# Mutating an antibody against a Flavobacteriaceae helix-turn-helix protein

The starting design was an antibody Fv modelled against a helix-turn-helix protein from Flavobacteriaceae. Every structure and binding outcome here was computed, and none was measured.

Target sequence: MKTDSIILLKLIGRRIKELREQKNLSQLQLANEVDLSKTHLGRIERAESNVTVESLTRIANYFEVRITYFFESEE

Starting design: VH: EVQLVESGGGLIQPGGSLRLSCAASGLILEENDMSWVRQAPGKGLEWVSVLIDSERTKYAGSVKGRFTISRDNSKNTLYLQMNSLRAEDTAVYYCARQRYYGYMDVWGQGTTVTVSS VL: DIQMTQSPSSLSASVGDRVTITCRASQSIMKWLNWYQQKPGKAPKLLIYAASKLRSGVPSRFSGSGSGTDFTLTISSLQPEDFATYYCQQGIITKPLTFGPGTKVDIK

Predicted complex (target, then binder):
Amino acid sequence: MKTDSIILLKLIGRRIKELREQKNLSQLQLANEVDLSKTHLGRIERAESNVTVESLTRIANYFEVRITYFFESEE
Amino acid sequence: EVQLVESGGGLIQPGGSLRLSCAASGLILEENDMSWVRQAPGKGLEWVSVLIDSERTKYAGSVKGRFTISRDNSKNTLYLQMNSLRAEDTAVYYCARQRYYGYMDVWGQGTTVTVSS
Amino acid sequence: DIQMTQSPSSLSASVGDRVTITCRASQSIMKWLNWYQQKPGKAPKLLIYAASKLRSGVPSRFSGSGSGTDFTLTISSLQPEDFATYYCQQGIITKPLTFGPGTKVDIK
Repeated sequence: MKTDSIILLKLIGRRIKELREQKNLSQLQLANEVDLSKTHLGRIERAESNVTVESLTRIANYFEVRITYFFESEE
Repeated sequence: EVQLVESGGGLIQPGGSLRLSCAASGLILEENDMSWVRQAPGKGLEWVSVLIDSERTKYAGSVKGRFTISRDNSKNTLYLQMNSLRAEDTAVYYCARQRYYGYMDVWGQGTTVTVSS
Repeated sequence: DIQMTQSPSSLSASVGDRVTITCRASQSIMKWLNWYQQKPGKAPKLLIYAASKLRSGVPSRFSGSGSGTDFTLTISSLQPEDFATYYCQQGIITKPLTFGPGTKVDIK
């Protein structure tokens, strides 16, 4: 994954932020629920670091959404 | 082309049970979030339930504990098991594909459930 | 649950008129607002999602705007085929979804 990875990381980060905002959670509150540090979650949301499938799985399970929602383009 | 076809509606007495079916073609139910939405006669739309995967479901408060959404992947068919039916459950029941922004872009034509003595 | 209201409950308008329908949420739903058209005896049809995104194949005379709690559906030049009931629906997928009560548009 070369130039396309940053586009995907930006989509993932935006979707995590959108879901977090739906539940009125701070980054710290979500990080605690999904066993990440606040700093790491913040970087994921801003597409400043990579994210593992394991971390995405924990986030998807917390929000009770399909993990594929982090990858789907808008219509 | 994507089609959703509901069936299984009918007339039932209060306290009865009924199972609705939604047969899908042109999409794979296992890969999509699927919802039931109902509309009482002369009334607006009411979201009922969503199936996200085989174990995760969400229900409107008015039906929680009485209705169960499920899927048979081999038949590509969604179900709504309705128990302890009440007069206020009388409605046209639609199945629909639910997307990320919570919108429903594909709808069936509906099946009518009438709960009456 | 997030309660949705719509205004007006009904209206009559002439072909060519600009029609505006409003929708209000009981709490912020950011941009997670969808609009549907429903004709008698038919299933609802998605028009607009995420407040302002027009579904493919929907005529450009339909547009949506708003964020937070207040949203608007606009039909810029009403056509005979546009008489229908219009529903807004909040799409907060982490909570139970809810629809507005509908706005009936009659052609005068």

Numbering runs sequentially along each chain, and binder residues are labelled heavy or light. Heavy CDRs H1 and H2 sat on the target's loop from Glu64 to Arg66, while CDR-H3 reached target Arg15, Glu18, Leu19, Tyr69 and Glu74. The light chain covered the helix around target Gln22 and touched the acidic tail.

## Round 1: heavy Arg56Glu and light Ser56Phe

This pair was predicted to be very unfavorable for binding and was dropped. Heavy Arg56 had hydrogen-bonded to target Asn61 and the Val65 backbone while resting against Glu64, whereas light Ser56 only grazed target Glu75. The variant could not be placed reliably. Repulsion from target Glu64 is plausible, though neither mutation was tested alone.

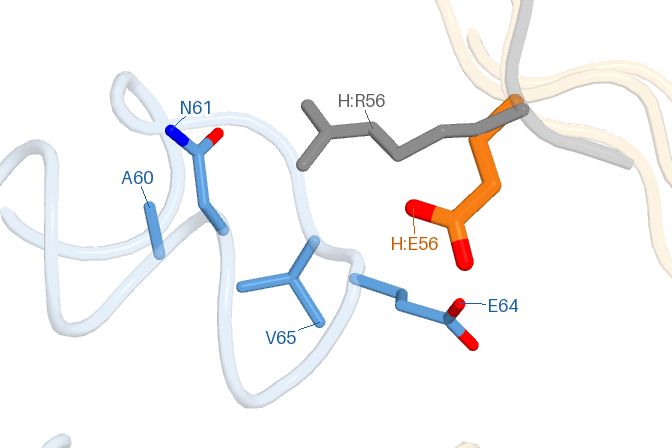
Heavy Arg56Glu, overlaid on the earlier pose near target Asn61, Glu64 and Val65, with the old side chain gray, the new one orange and target residues blue. Throughout, dashed lines are the polar contacts of just the one model drawn; the text follows the consensus of the predictions, so the two can differ.

## Round 2: heavy Tyr101Trp

With this mutation, predicted affinity held steady, so it was not kept. The larger CDR-H3 ring still lay against target Glu74 and now reached Arg15, but lost tyrosine's hydrogen bond to Glu74. Gains and losses may have cancelled.

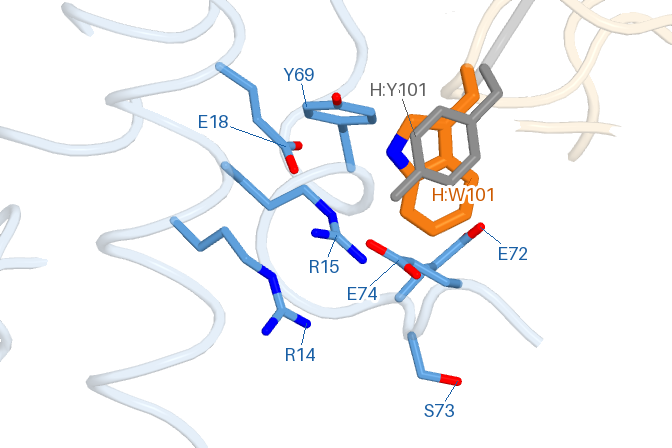
Heavy Tyr101Trp near target Arg15, Glu18 and Glu74.

## Round 3: heavy Asp33Ala and heavy Arg56Gln

Once both were made, the binder was expected to bind far more loosely, and they were discarded. Heavy Asp33 had formed a salt bridge with target Arg66 and a hydrogen bond with Tyr69. Alanine can make neither, and glutamine removes the charge beside target Glu64. With no dependable pose, the blame could not be divided.

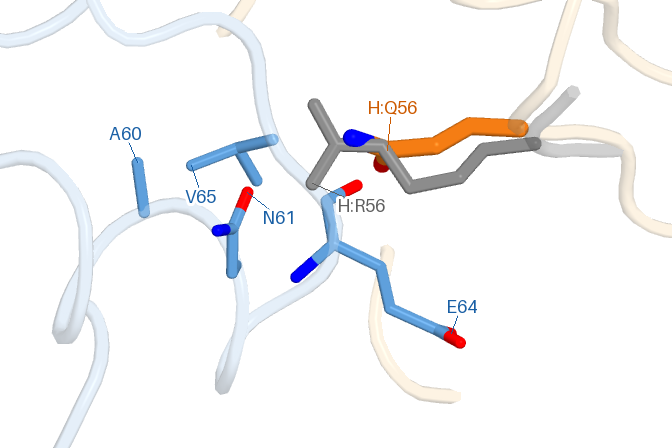
Heavy Arg56Gln, overlaid on the earlier pose near target Asn61, Glu64 and Val65.

## Round 4: heavy Glu31Trp

Introducing this mutation left predicted binding essentially unchanged, and the starting design stayed. Both side chains merely brushed target Arg66, suggesting that this CDR-H1 position contributes little.

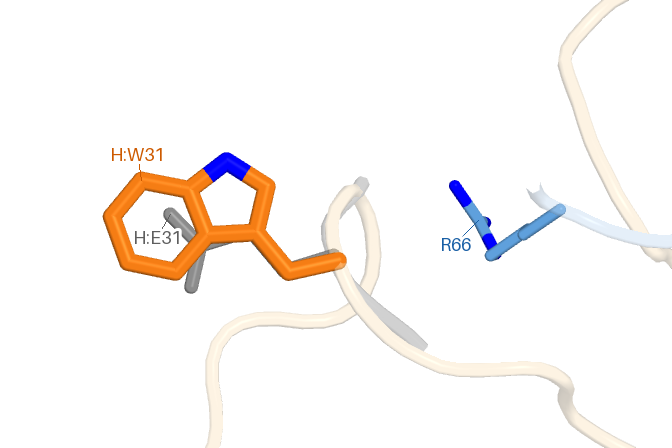
Heavy Glu31Trp beside target Arg66.

## Round 5: heavy Tyr100Asn and light Lys95Arg

In silico, this pair lowered affinity and was set aside. Heavy Tyr100 had nestled against target Arg15, Leu19 and Tyr69 and hydrogen-bonded to Glu18, while light Lys95 scarcely reached target Gln22. The variant's pose was uncertain, but small, polar asparagine may cover that patch poorly.

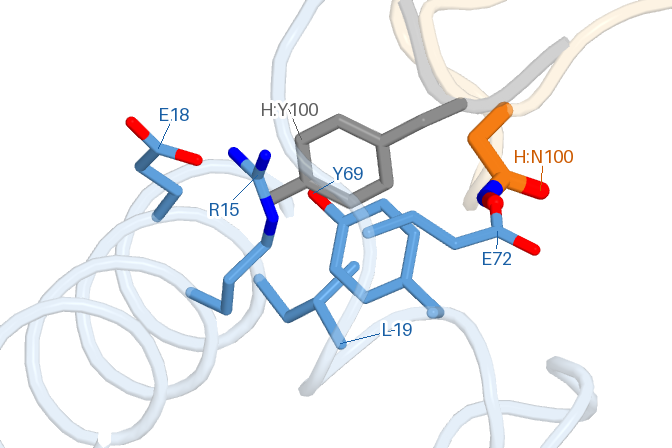
Heavy Tyr100Asn near target Arg15, Glu18, Leu19 and Tyr69.

## Round 6: heavy Tyr100Leu and heavy Tyr103Lys

The computed call was far better, making this the best design so far. Heavy Leu100 kept target Arg15 and Tyr69, gave up Glu18 and Leu19, and settled against Glu72 and Glu74, with its backbone hydrogen-bonding to Glu72. Heavy Tyr103 had hardly touched target Glu75, but lysine hydrogen-bonded to the Glu74 backbone. Together they seemed to grip the acidic tail better.

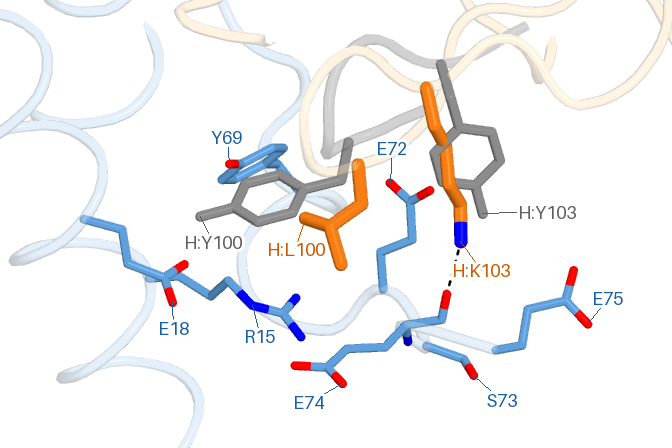
Heavy Tyr100Leu and Tyr103Lys near target Arg15, Tyr69, Glu72 and Glu74.

## Round 7: heavy Leu100Tyr and heavy Lys103Arg

These mutations were predicted to be unfavorable, so leucine and lysine stayed. Tyrosine regained its hydrogen bond to target Glu18 but did not pack against Glu72 or Glu74. Arginine traded the bond to the target's Glu74 backbone for a salt bridge with Glu72. The new polar contacts apparently did not repay those losses.

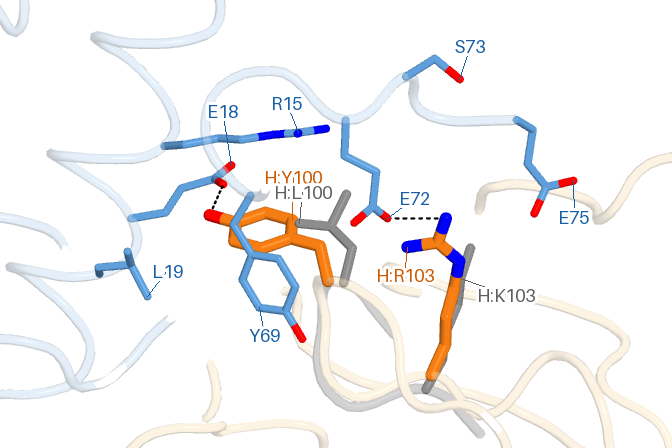
Heavy Leu100Tyr and Lys103Arg near target Arg15, Glu18, Tyr69 and Glu72.

## Round 8: heavy Leu100Lys

When the binder carried this mutation, predicted affinity fell sharply, and leucine was retained. Lysine hydrogen-bonded to the target backbone at Ser73 and Glu74, but lost the contacts with Glu72 and brought positive charge close to Arg15. Despite the acidic tail nearby, this spot seems to prefer an uncharged, hydrophobic side chain.

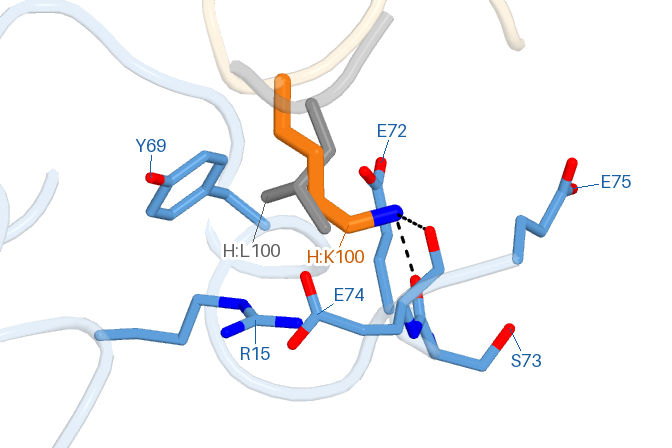
Heavy Leu100Lys near target Arg15, Ser73 and Glu74.

## Round 9: heavy Asp33Val

This variant was modelled to bind as before and was not adopted. Valine replaced the salt bridge to target Arg66 with packing against it, while heavy Lys58 gained a salt bridge with target Glu64. The aspartate therefore looked replaceable, at least in this background.

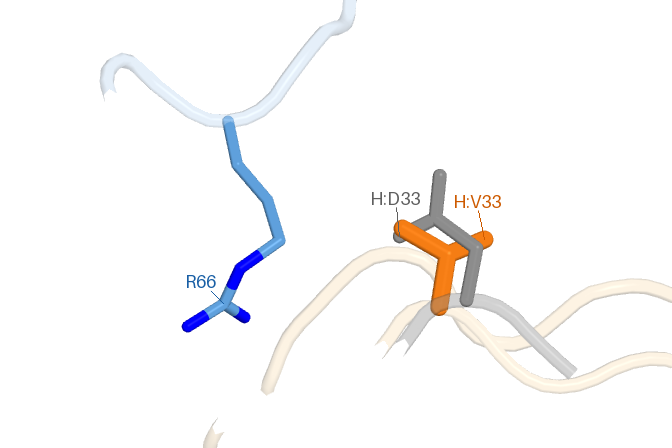
Heavy Asp33Val beside target Arg66.

## Round 10: heavy Glu31Gln and light Ile93Leu

Adding these to the best design so far weakened predicted binding, so both were dropped. Heavy position 31 still only skimmed target Arg66. In CDR-L3, leucine kept isoleucine's contacts with target Gln22 and Tyr69 but lost Leu19. Side-chain shape may matter there, although the pairing leaves that unproven.

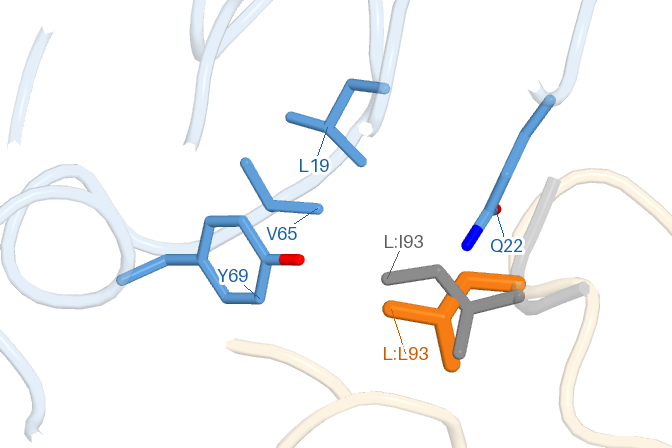
Light Ile93Leu near target Leu19, Gln22 and Tyr69.

## Round 11: heavy Asp33Gln and heavy Arg56Met

In silico, affinity dropped with this pair, which was not kept. Glutamine lost the salt bridge to target Arg66 and made little contact in its place. Methionine lay against target Glu64 and Val65 but lacked arginine's hydrogen bond to Asn61. Every replacement of heavy Arg56 had fared badly, though always alongside another mutation.

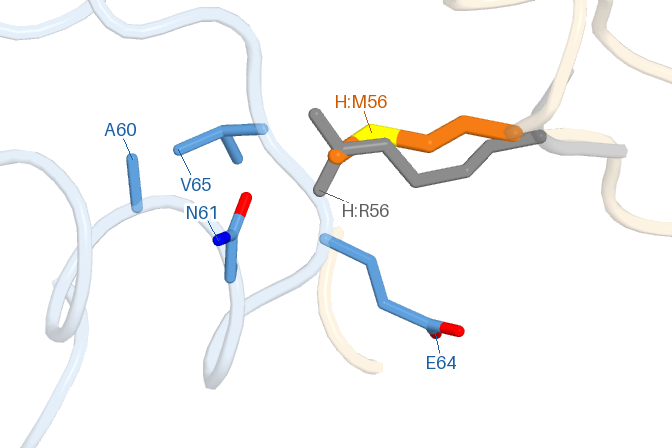
Heavy Arg56Met near target Asn61, Glu64 and Val65.

## Round 12: light Met30Lys

The prediction came out better, and this became the best design so far. In CDR-L1, methionine had leaned on target Glu21 and Gln22. Lysine stayed against Glu21 and hydrogen-bonded to its backbone, while heavy Tyr101 gained a hydrogen bond to target Glu18. An amine plausibly suits the exposed backbone carbonyls at this helix end.

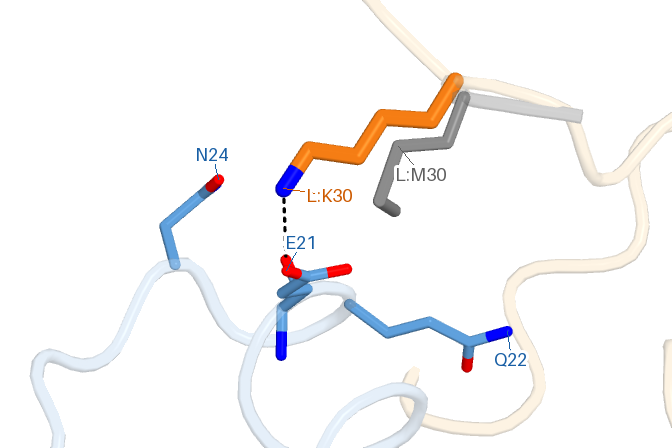
Light Met30Lys near target Glu21, Gln22 and Asn24.

## Round 13: heavy Asn32Tyr and heavy Tyr101Arg

The pair was computed to be unfavorable for binding and was rejected. Heavy position 32 kept its backbone hydrogen bond to target Arg66. Heavy Arg101 made salt bridges with target Glu18 and Glu74, but gave up the ring's packing against them and sat near Arg15. As in round 8, repulsion from that target arginine may have contributed.

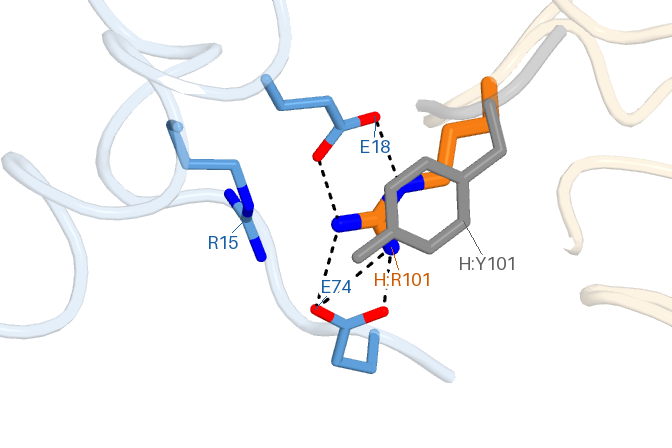
Heavy Tyr101Arg near target Arg15, Glu18 and Glu74.

## Round 14: heavy Ile52Ala and heavy Arg99Gly

With these mutations, affinity was expected to fall steeply, so neither was carried forward. Heavy Ile52 had rested on target Val65, with its backbone bonded to Arg66. Heavy Arg99 had held the target's tail through a salt bridge with Glu72 and hydrogen bonds to the Ser73 and Glu75 backbone. No trustworthy pose emerged, and shrinking both side chains probably removed support from both regions.

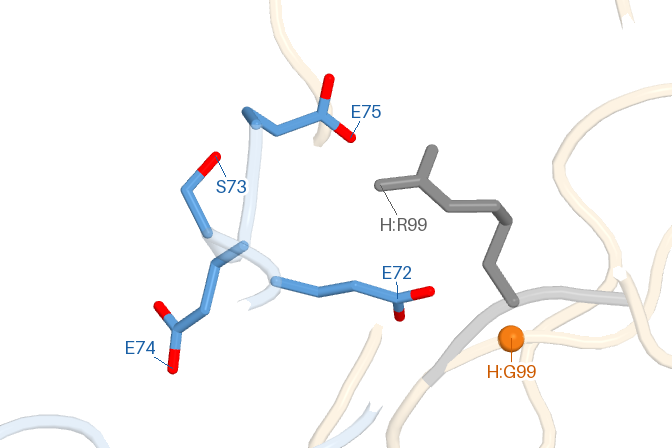
Heavy Arg99Gly near target Glu72, Ser73, Glu74 and Glu75.

## Round 15: heavy Tyr101Trp and light Thr94Trp

Once these were introduced, the binder was predicted to bind more tightly, giving a new best design so far. Light Thr94 had by then touched only target Lys23, whereas tryptophan spread across Leu19, Gln22, Lys23 and Phe63. Heavy Trp101 kept tyrosine's contacts with target Glu18 and Glu74, apart from the hydrogen bond to Glu74. Heavy Tyr101Trp alone was neutral in round 2, which hints at the light mutation, but the background had since changed.

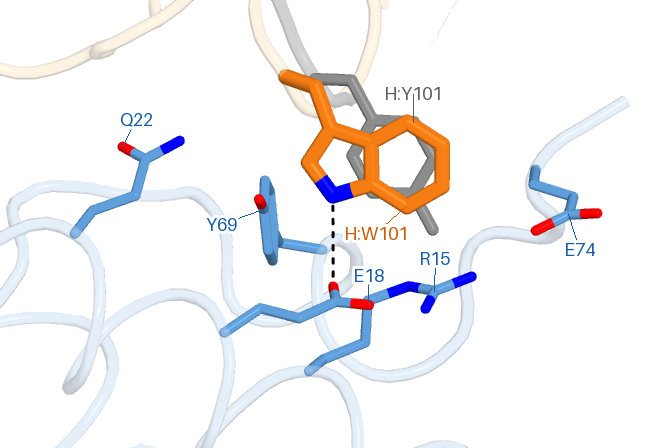
Heavy Tyr101Trp near target Arg15, Glu18 and Glu74.

## Round 16: light Trp94Asn

This substitution greatly weakened predicted binding, so tryptophan stayed. Asparagine still touched target Lys23 and hydrogen-bonded to the Phe63 backbone, but no longer packed against Leu19, Gln22 or Phe63. Heavy Leu100 also lost contact with target Arg15 and Glu74. This largely nonpolar patch appears to reward a broad ring over a small polar group.

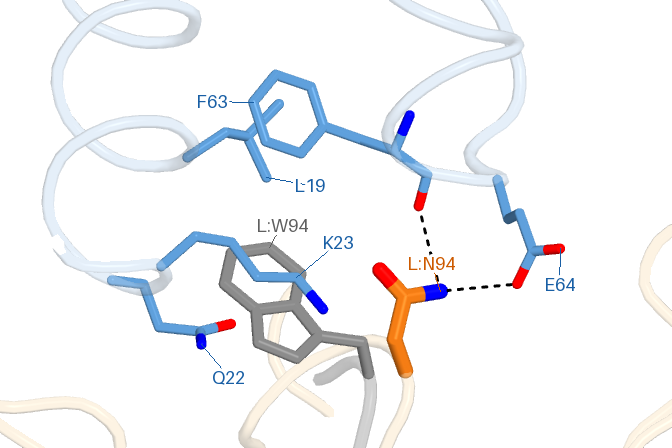
Light Trp94Asn near target Leu19, Gln22, Lys23 and Phe63.

## The final design

The best design overall came from round 15 and was predicted to bind far better than the start, with a confidently modelled interface. It carried heavy Tyr100Leu, Tyr101Trp and Tyr103Lys, plus light Met30Lys and Thr94Trp.

Final design: VH: EVQLVESGGGLIQPGGSLRLSCAASGLILEENDMSWVRQAPGKGLEWVSVLIDSERTKYAGSVKGRFTISRDNSKNTLYLQMNSLRAEDTAVYYCARQRLWGKMDVWGQGTTVTVSS VL: DIQMTQSPSSLSASVGDRVTITCRASQSIKKWLNWYQQKPGKAPKLLIYAASKLRSGVPSRFSGSGSGTDFTLTISSLQPEDFATYYCQQGIIWKPLTFGPGTKVDIK

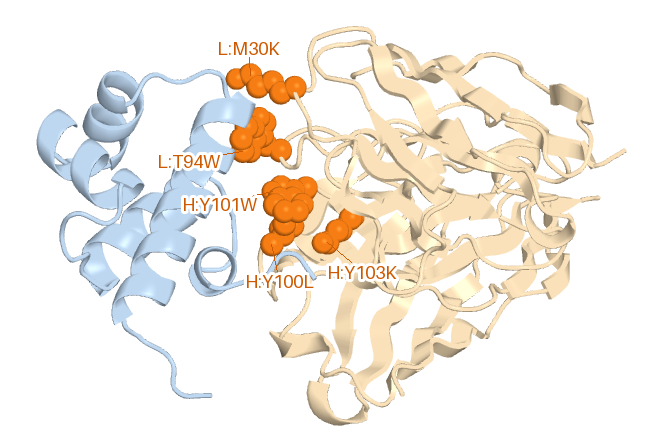
The final complex, with the target pale blue, the binder pale orange and the mutated side chains as orange spheres.

## What this target wants

The predictions favor hydrophobic side chains in the middle of the interface: leucine at heavy 100 against target Arg15 and Tyr69, and tryptophan at light 94 over target Leu19 and Phe63. They also favor an aromatic ring at heavy 101, between target Glu18 and Glu74.

Around the edges they favor positive residues that hydrogen-bond to the target's backbone. Light Lys30 meets target Glu21, heavy Arg99 and Lys103 hold the acidic tail, and heavy Arg56 lies along target Glu64 and Val65. The evidence for those heavy positions, and for keeping heavy Ile52 and light Ile93, comes only from paired mutations. Heavy 31 tolerated tryptophan, and heavy 33 tolerated valine.

The predictions argue against positive charge near target Arg15, against asparagine at the hydrophobic positions, and against trading close packing for an extra hydrogen bond or salt bridge.